Designing a minibinder against V/A-type ATPase subunit E

How does a small protein cover a greasy surface that has charges along its rim? It has to bury hydrocarbon closely enough to displace water, while leaving each charged group either solvated or paired. That was the problem posed by a largely helical site on subunit E of the V/A-type H+-transporting ATPase from Desemzia.

The target, possibly one domain of that protein, had this sequence: MADLKLLTDRLMENERSKTQVLIKEAEKEAEEILRASDEALKDEKQKRQERIQTEQKAQYEQDKNALSNKRRNELLTVKQHALTDVFDSAKERMEQLDNTEFQQFLTAVLGQYQDKEVDLIFGEKTQPLVSPEFISELKETTKTTVHLKEETIAKTAGFIIRHNGIDYNYTFDALIDDIKEDVLPTVSQKLFQ

The starting binder was a three-helix protein of 63 residues: MDFFPAALKRIQKAQKNGDPSPETIRKMFKQIIKMFRESDDDDDDDAVDAIAAAAVFRLFRPP

Predicted structure:
Amino acid sequence: MADLKLLTDRLMENERSKTQVLIKEAEKEAEEILRASDEALKDEKQKRQERIQTEQKAQYEQDKNALSNKRRNELLTVKQHALTDVFDSAKERMEQLDNTEFQQFLTAVLGQYQDKEVDLIFGEKTQPLVSPEFISELKETTKTTVHLKEETIAKTAGFIIRHNGIDYNYTFDALIDDIKEDVLPTVSQKLFQ
Amino acid sequence: MDFFPAALKRIQKAQKNGDPSPETIRKMFKQIIKMFRESDDDDDDDAVDAIAAAAVFRLFRPP
């Protein structure tokens, strides 16, 4: 009984010691696995956060640039419409000349053809502004041989002077369109400053 | 300001004194544009009238 118990106790103590060693090794392995897993998760979280921040920054800059371009384009469109309206209004201003203003204008133009023979062709909108009596006086005032044509230019304001087979266009639309490039920078600066 | 009546009046005065030279007309054109640029009034009616005045000087440029 005493010898069998001593042997049995020694075998159990030896088995308990082996078990404790295995438990300690398993605990160390578990701690390393958890530590490695925690480091991997922290690294993945940091990389994901950096990617999100980079993507958010890129999206912000893209949206900022798109908004800036949209605003710039909208402003240019508004300015273009306003400039178009001003030049169209200038054409209408020319169409609203009274008889005195138009007669002074016509006299000034024909003054350039002194001692010449020209055909005068009125636009339909402006023919009523002059009388046959004024046309007769115009020949004396400008010293120009003027042949008034019976035909008119449909839906047109102003006139054409034909000299030596060349048509000189004094229609109001043509005059405004021709001067546009000369005055556009000044008009734009004045209206939008 | 009434840029168109002023331009027309200047042209008529120049014609009474003889035919204006192309250089004189270019000077008158630049003067009207200068008056518009220096005007304190920025409304659309002044711009319209100044454009019409500038178009009058088109009459005296060579084709």

All the structures and binding effects here came from computation, and none from measurement. Each design made one change to the best binder so far, which I will call the template.

1. Binding to the target was examined first for p.Ala55Asp, and the prediction was a large loss relative to the template. Ala55, in the binder's third helix, had rested against the target's Leu175. With aspartate there, no reliable bound arrangement emerged. Pressing a carboxylate against hydrocarbon probably cost it its water and offered nothing in return.

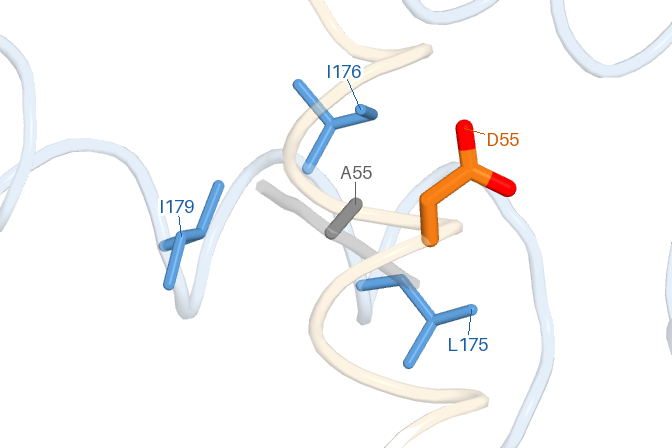
The p.Ala55Asp variant is laid onto the earlier pose near target Leu175, Ile176 and Ile179, with the old side chain gray, the new one orange and target residues blue. Each close-up shows one of several predicted models, with close polar atoms joined by dashes; the text counts only contacts that most of the models share.

2. The change p.Phe4Tyr left the binder's predicted hold looser than the template's. Phe4, in the first helix, had lain against the target's Met94 and Leu97, whereas the variant could not be placed with confidence. Tyrosine adds only a hydroxyl, which may have been too polar or too bulky for that patch.

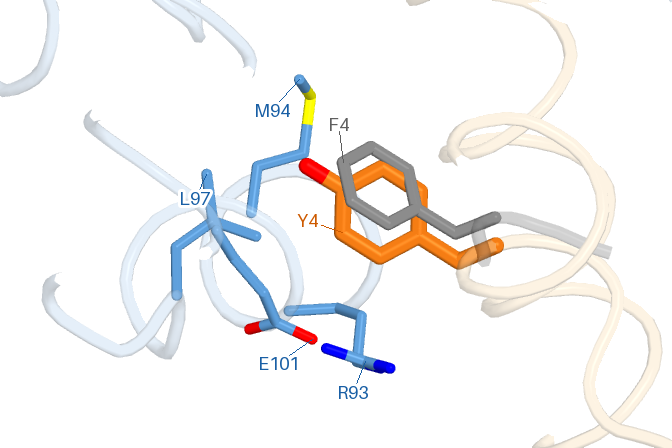
The change p.Phe4Tyr is shown with target Arg93, Met94, Leu97 and Glu101.

3. Carrying p.Ile51His, the binder was predicted to bind far worse than the template. From the third helix, Ile51 had reached among the target's Phe87, Ala90, Ile176 and Val187. Histidine gave no trustworthy complex, and its flat, polar ring presumably matched this hydrophobic pocket poorly in both shape and chemistry.

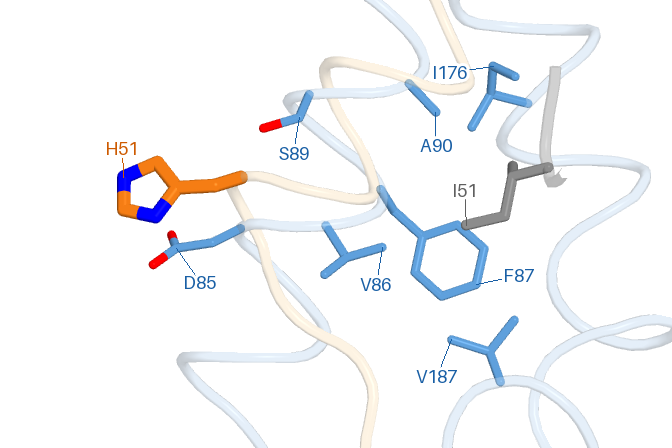
The p.Ile51His variant is laid onto the earlier pose among target residues including Phe87, Ala90, Ile176 and Val187.

4. For p.Arg37Phe, the computed result was a loss relative to the template. Arg37, in the second helix, had made a backbone hydrogen bond with the target's Lys190, and the variant's placement was uncertain. Phenylalanine has the same backbone, so that contact alone did not explain the loss.

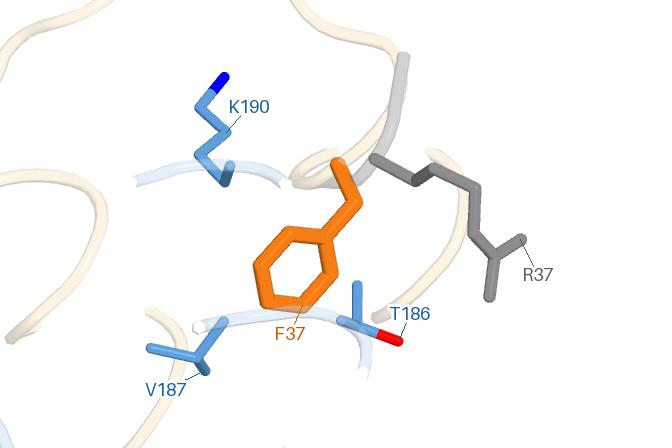
The change p.Arg37Phe is shown with target Thr186, Val187 and Lys190.

5. The change p.Pro63Arg tightened the predicted hold, and this design became the template. The binder's terminal proline had leaned on the target's Tyr168, but arginine found no lasting partner, and binder Arg58 lost its salt bridge to target Asp178. These contacts did not account for the gain.

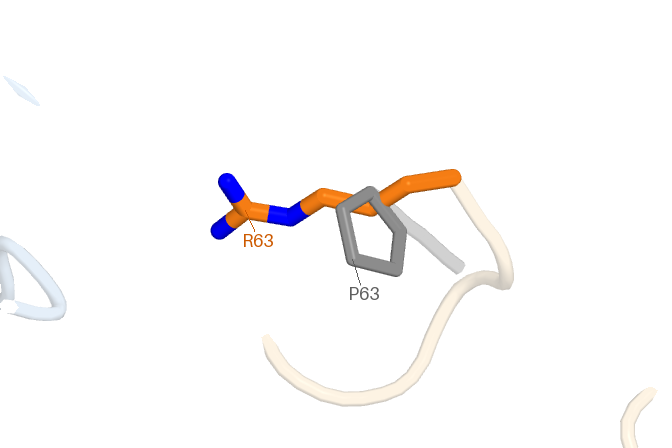
The change p.Pro63Arg is shown with the old binder laid onto the new pose and no target residue near enough to draw.

6. With p.Ile11His, the binder was expected to bind far worse than the template. Ile11, in the first helix, had only grazed the target's Ala108, yet the variant had no dependable docking position. So faint a contact explained little; perhaps the isoleucine supported the binder's own fold.

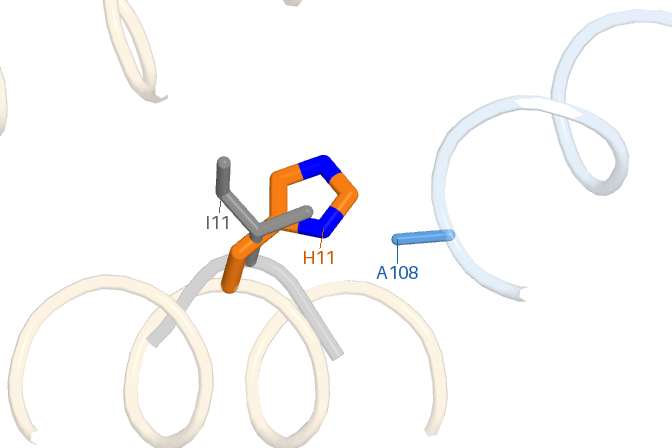
The change p.Ile11His is shown beside target Ala108.

7. When binding was examined for p.Ile51Leu, the prediction was a large loss. The template's isoleucine had nestled among target Phe87, Ala90, Ile176 and Val187, while leucine yielded no convincing complex. These side chains are equal in size and similarly greasy, which suggested that the pocket was sensitive to where the chain branched.

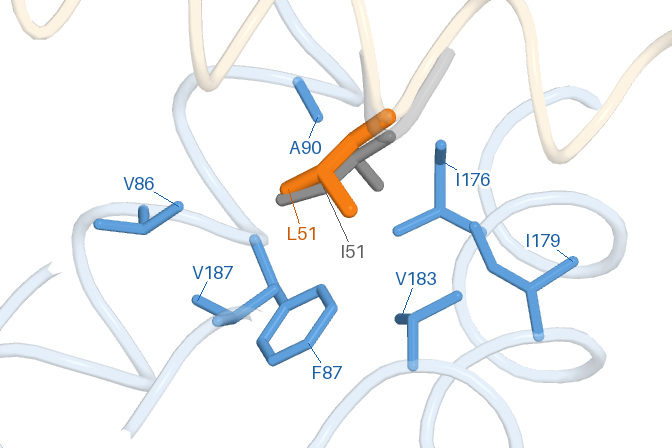
The change p.Ile51Leu is shown among target residues including Phe87, Ala90, Ile176 and Val187.

8. The change p.Gln15Val left the modelled hold looser than the template's. Gln15, in the first helix, had both touched the target's Ala108 and hydrogen-bonded to its backbone. Valine kept the packing, but its side chain could not make the bond. That loss apparently outweighed new contacts from binder Val48 to target Val86 and from binder Arg61 to target Asp178.

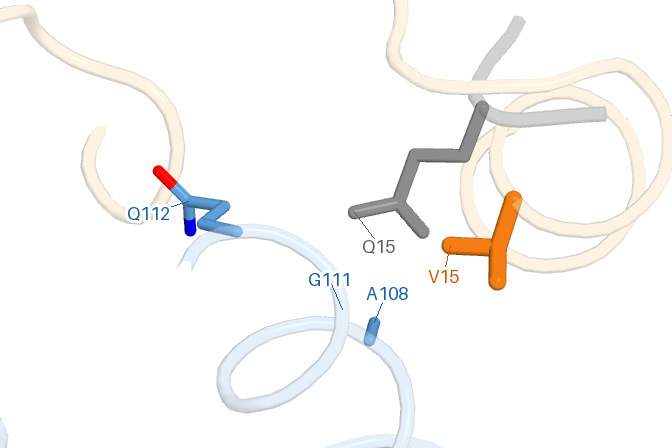
The change p.Gln15Val is shown with target Ala108, Gly111 and Gln112.

9. Carrying p.Phe60Met, the binder was predicted to bind worse than the template. Phe60, in the third helix, had covered the target's Ala108 and Gln112; methionine retained only Gln112. Binder Leu8 also came away from target Phe105, although binder Val48 gained target Val86 and binder Arg58 regained target Asp178. A broad ring probably suited this surface better than a flexible chain.

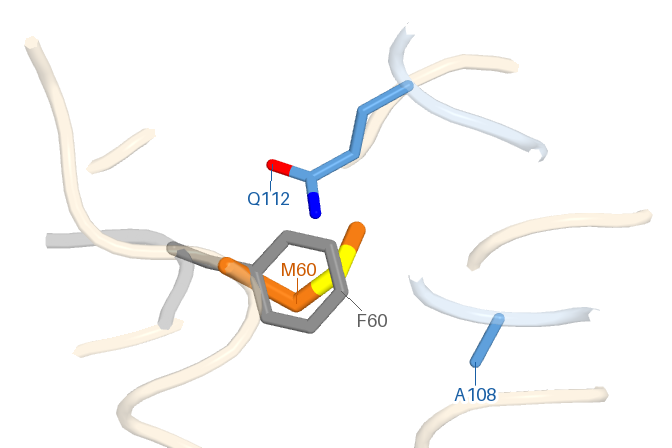
The change p.Phe60Met is shown with target Ala108 and Gln112.

10. For p.Arg58Gly, the computed result was a large loss relative to the template. Arg58, in the third helix, had lain along the target's Asp178 and Ile179, hydrogen-bonded to the Asp178 backbone and formed a salt bridge with Asp182. Glycine merely brushed Ile179. Binder Phe29 also lost target Val183, and binder Ile51 lost target Ile176. Besides removing charge and packing, glycine may have destabilized the helix.

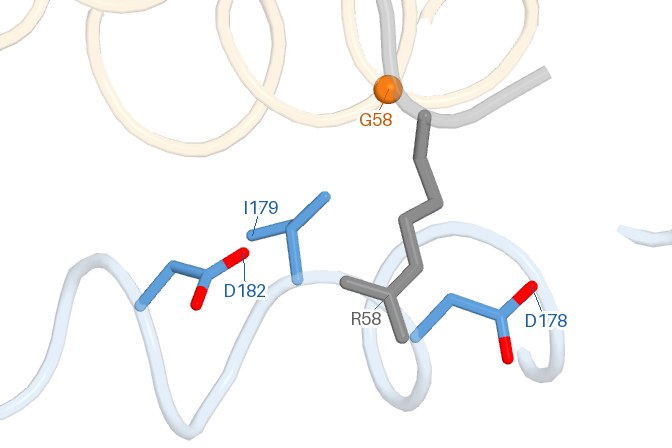
The change p.Arg58Gly is shown with target Asp178, Ile179 and Asp182.

11. The change p.Ala52Met made the predicted hold tighter, and it joined Arg63 in the template. In the third helix, alanine had reached only the target's Met94, whereas methionine also lay against Arg93. The added packing seemed to outweigh several costs: binder Asp49 lost its salt bridge to target Arg93, binder Asp42 traded its bridge to target Lys190 for simple contact, and binder Ala55 left target Leu175.

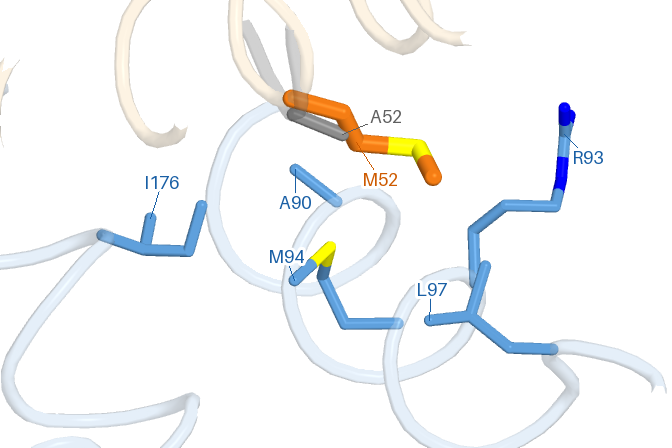
The change p.Ala52Met is shown with target Ala90, Arg93, Met94, Leu97 and Ile176.

12. With p.Ile33Met, the binder was expected to bind better than the template, and this change was also carried forward. Ile33, in the second helix, had by then touched only the target's Thr186. Methionine spanned both Thr186 and Val183, plausibly because its longer, unbranched chain reached farther along the target helix.

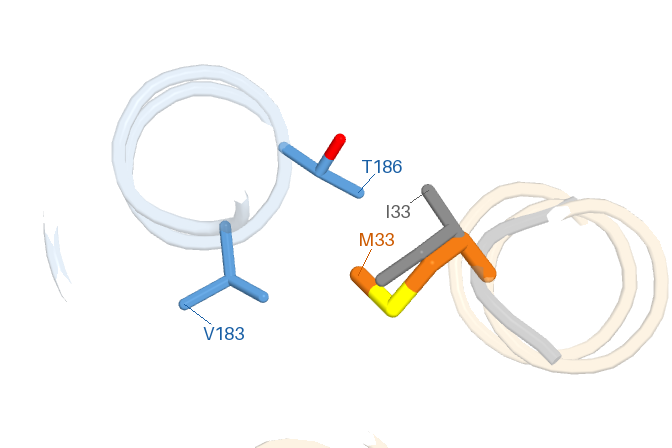
The change p.Ile33Met is shown with target Val183 and Thr186.

13. Binding was next examined for p.Asp40Pro, and the prediction was rough parity, so the template stayed. Either residue in this binder loop only skimmed the target's Lys190, which suggested that the side chain contributed little. A backbone hydrogen bond gained between binder Leu59 and target Gln112 brought no evident advantage.

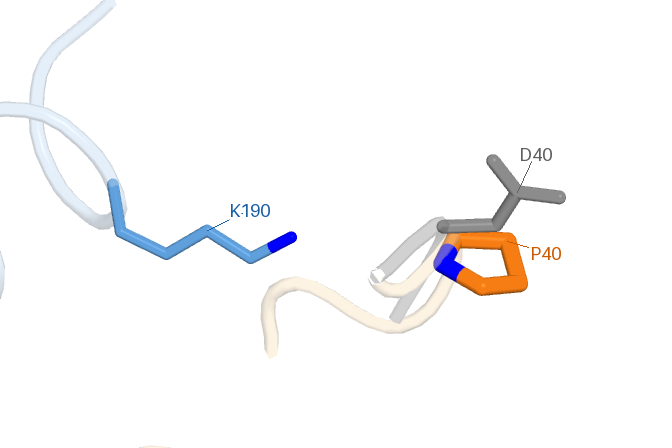
The change p.Asp40Pro is shown beside target Lys190.

14. The change p.Ile51Leu, now made on the template containing Met33 and Met52, left the predicted hold looser. This time leucine could be placed: it kept the target's Phe87, Ala90 and Val187, added Val86, Ile179 and Val183, and lost Ile176. Binder Asp44 also lost target Val86. Touching more neighbours apparently did not make up for isoleucine's particular fit.

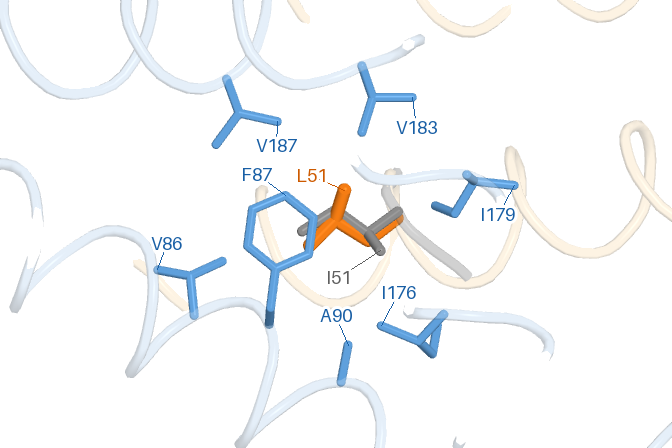
The change p.Ile51Leu is shown with target Val86, Phe87, Ala90, Ile176, Ile179, Val183 and Val187.

15. Carrying p.Asp41Asn, the binder was predicted to bind much like the template, which was retained. Asp41, in the loop before the third helix, had made a backbone hydrogen bond with the target's Lys190, while asparagine scarcely reached that lysine. Neither the bond nor the charge seemed to matter much.

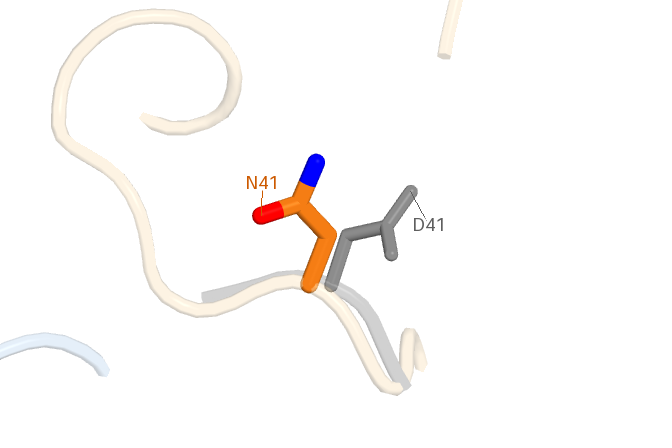
The change p.Asp41Asn is shown with no target residue near enough to draw.

The best binder overall was design 12, which combined p.Ile33Met, p.Ala52Met and p.Pro63Arg. It was predicted to bind far better than the starting binder, and its interface was modelled with confidence.

Its sequence was: MDFFPAALKRIQKAQKNGDPSPETIRKMFKQIMKMFRESDDDDDDDAVDAIMAAAVFRLFRPR

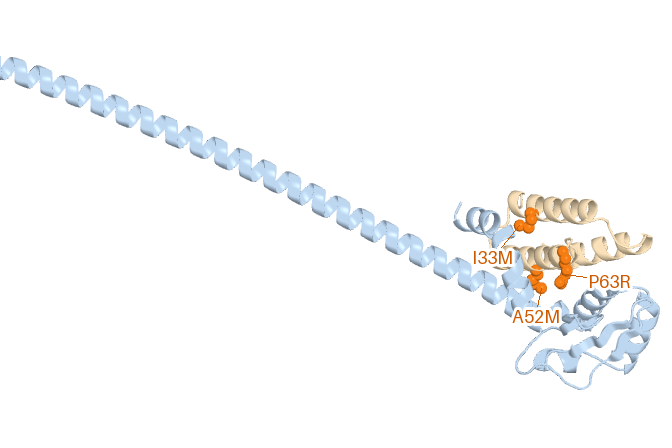
The whole final complex is shown with the target pale blue, the binder pale orange, and the changed side chains Met33, Met52 and Arg63 as orange spheres.

So what did this target want from a binder? The predictions favored a closely fitted hydrophobic centre, with binder Ile51 in the pocket formed by target Phe87, Ala90, Ile176 and Val187. Around it, they favored the reach of methionine at binder positions 33 and 52, and phenylalanine at 4 and 60. Binder Leu8, Phe29, Phe36, Val48 and Leu59 also supplied packing, although none was varied.

At the rim, they favored a hydrogen-bond donor, binder Gln15, for the backbone of target Ala108, and a long positive side chain, binder Arg58, beside target Asp182. Arginine was also preferred at binder position 63; it touched target Tyr168 in the final model, but its benefit remained unexplained. Binder loop positions 40 and 41 tolerated the changes tried.

The predictions argued against putting charged or polar groups on the greasy patches facing binder positions 4, 51 and 55, against glycine at 58 and, for less clear reasons, against histidine at 11 and phenylalanine at 37. In the central pocket, they disfavored even the small step from isoleucine to leucine.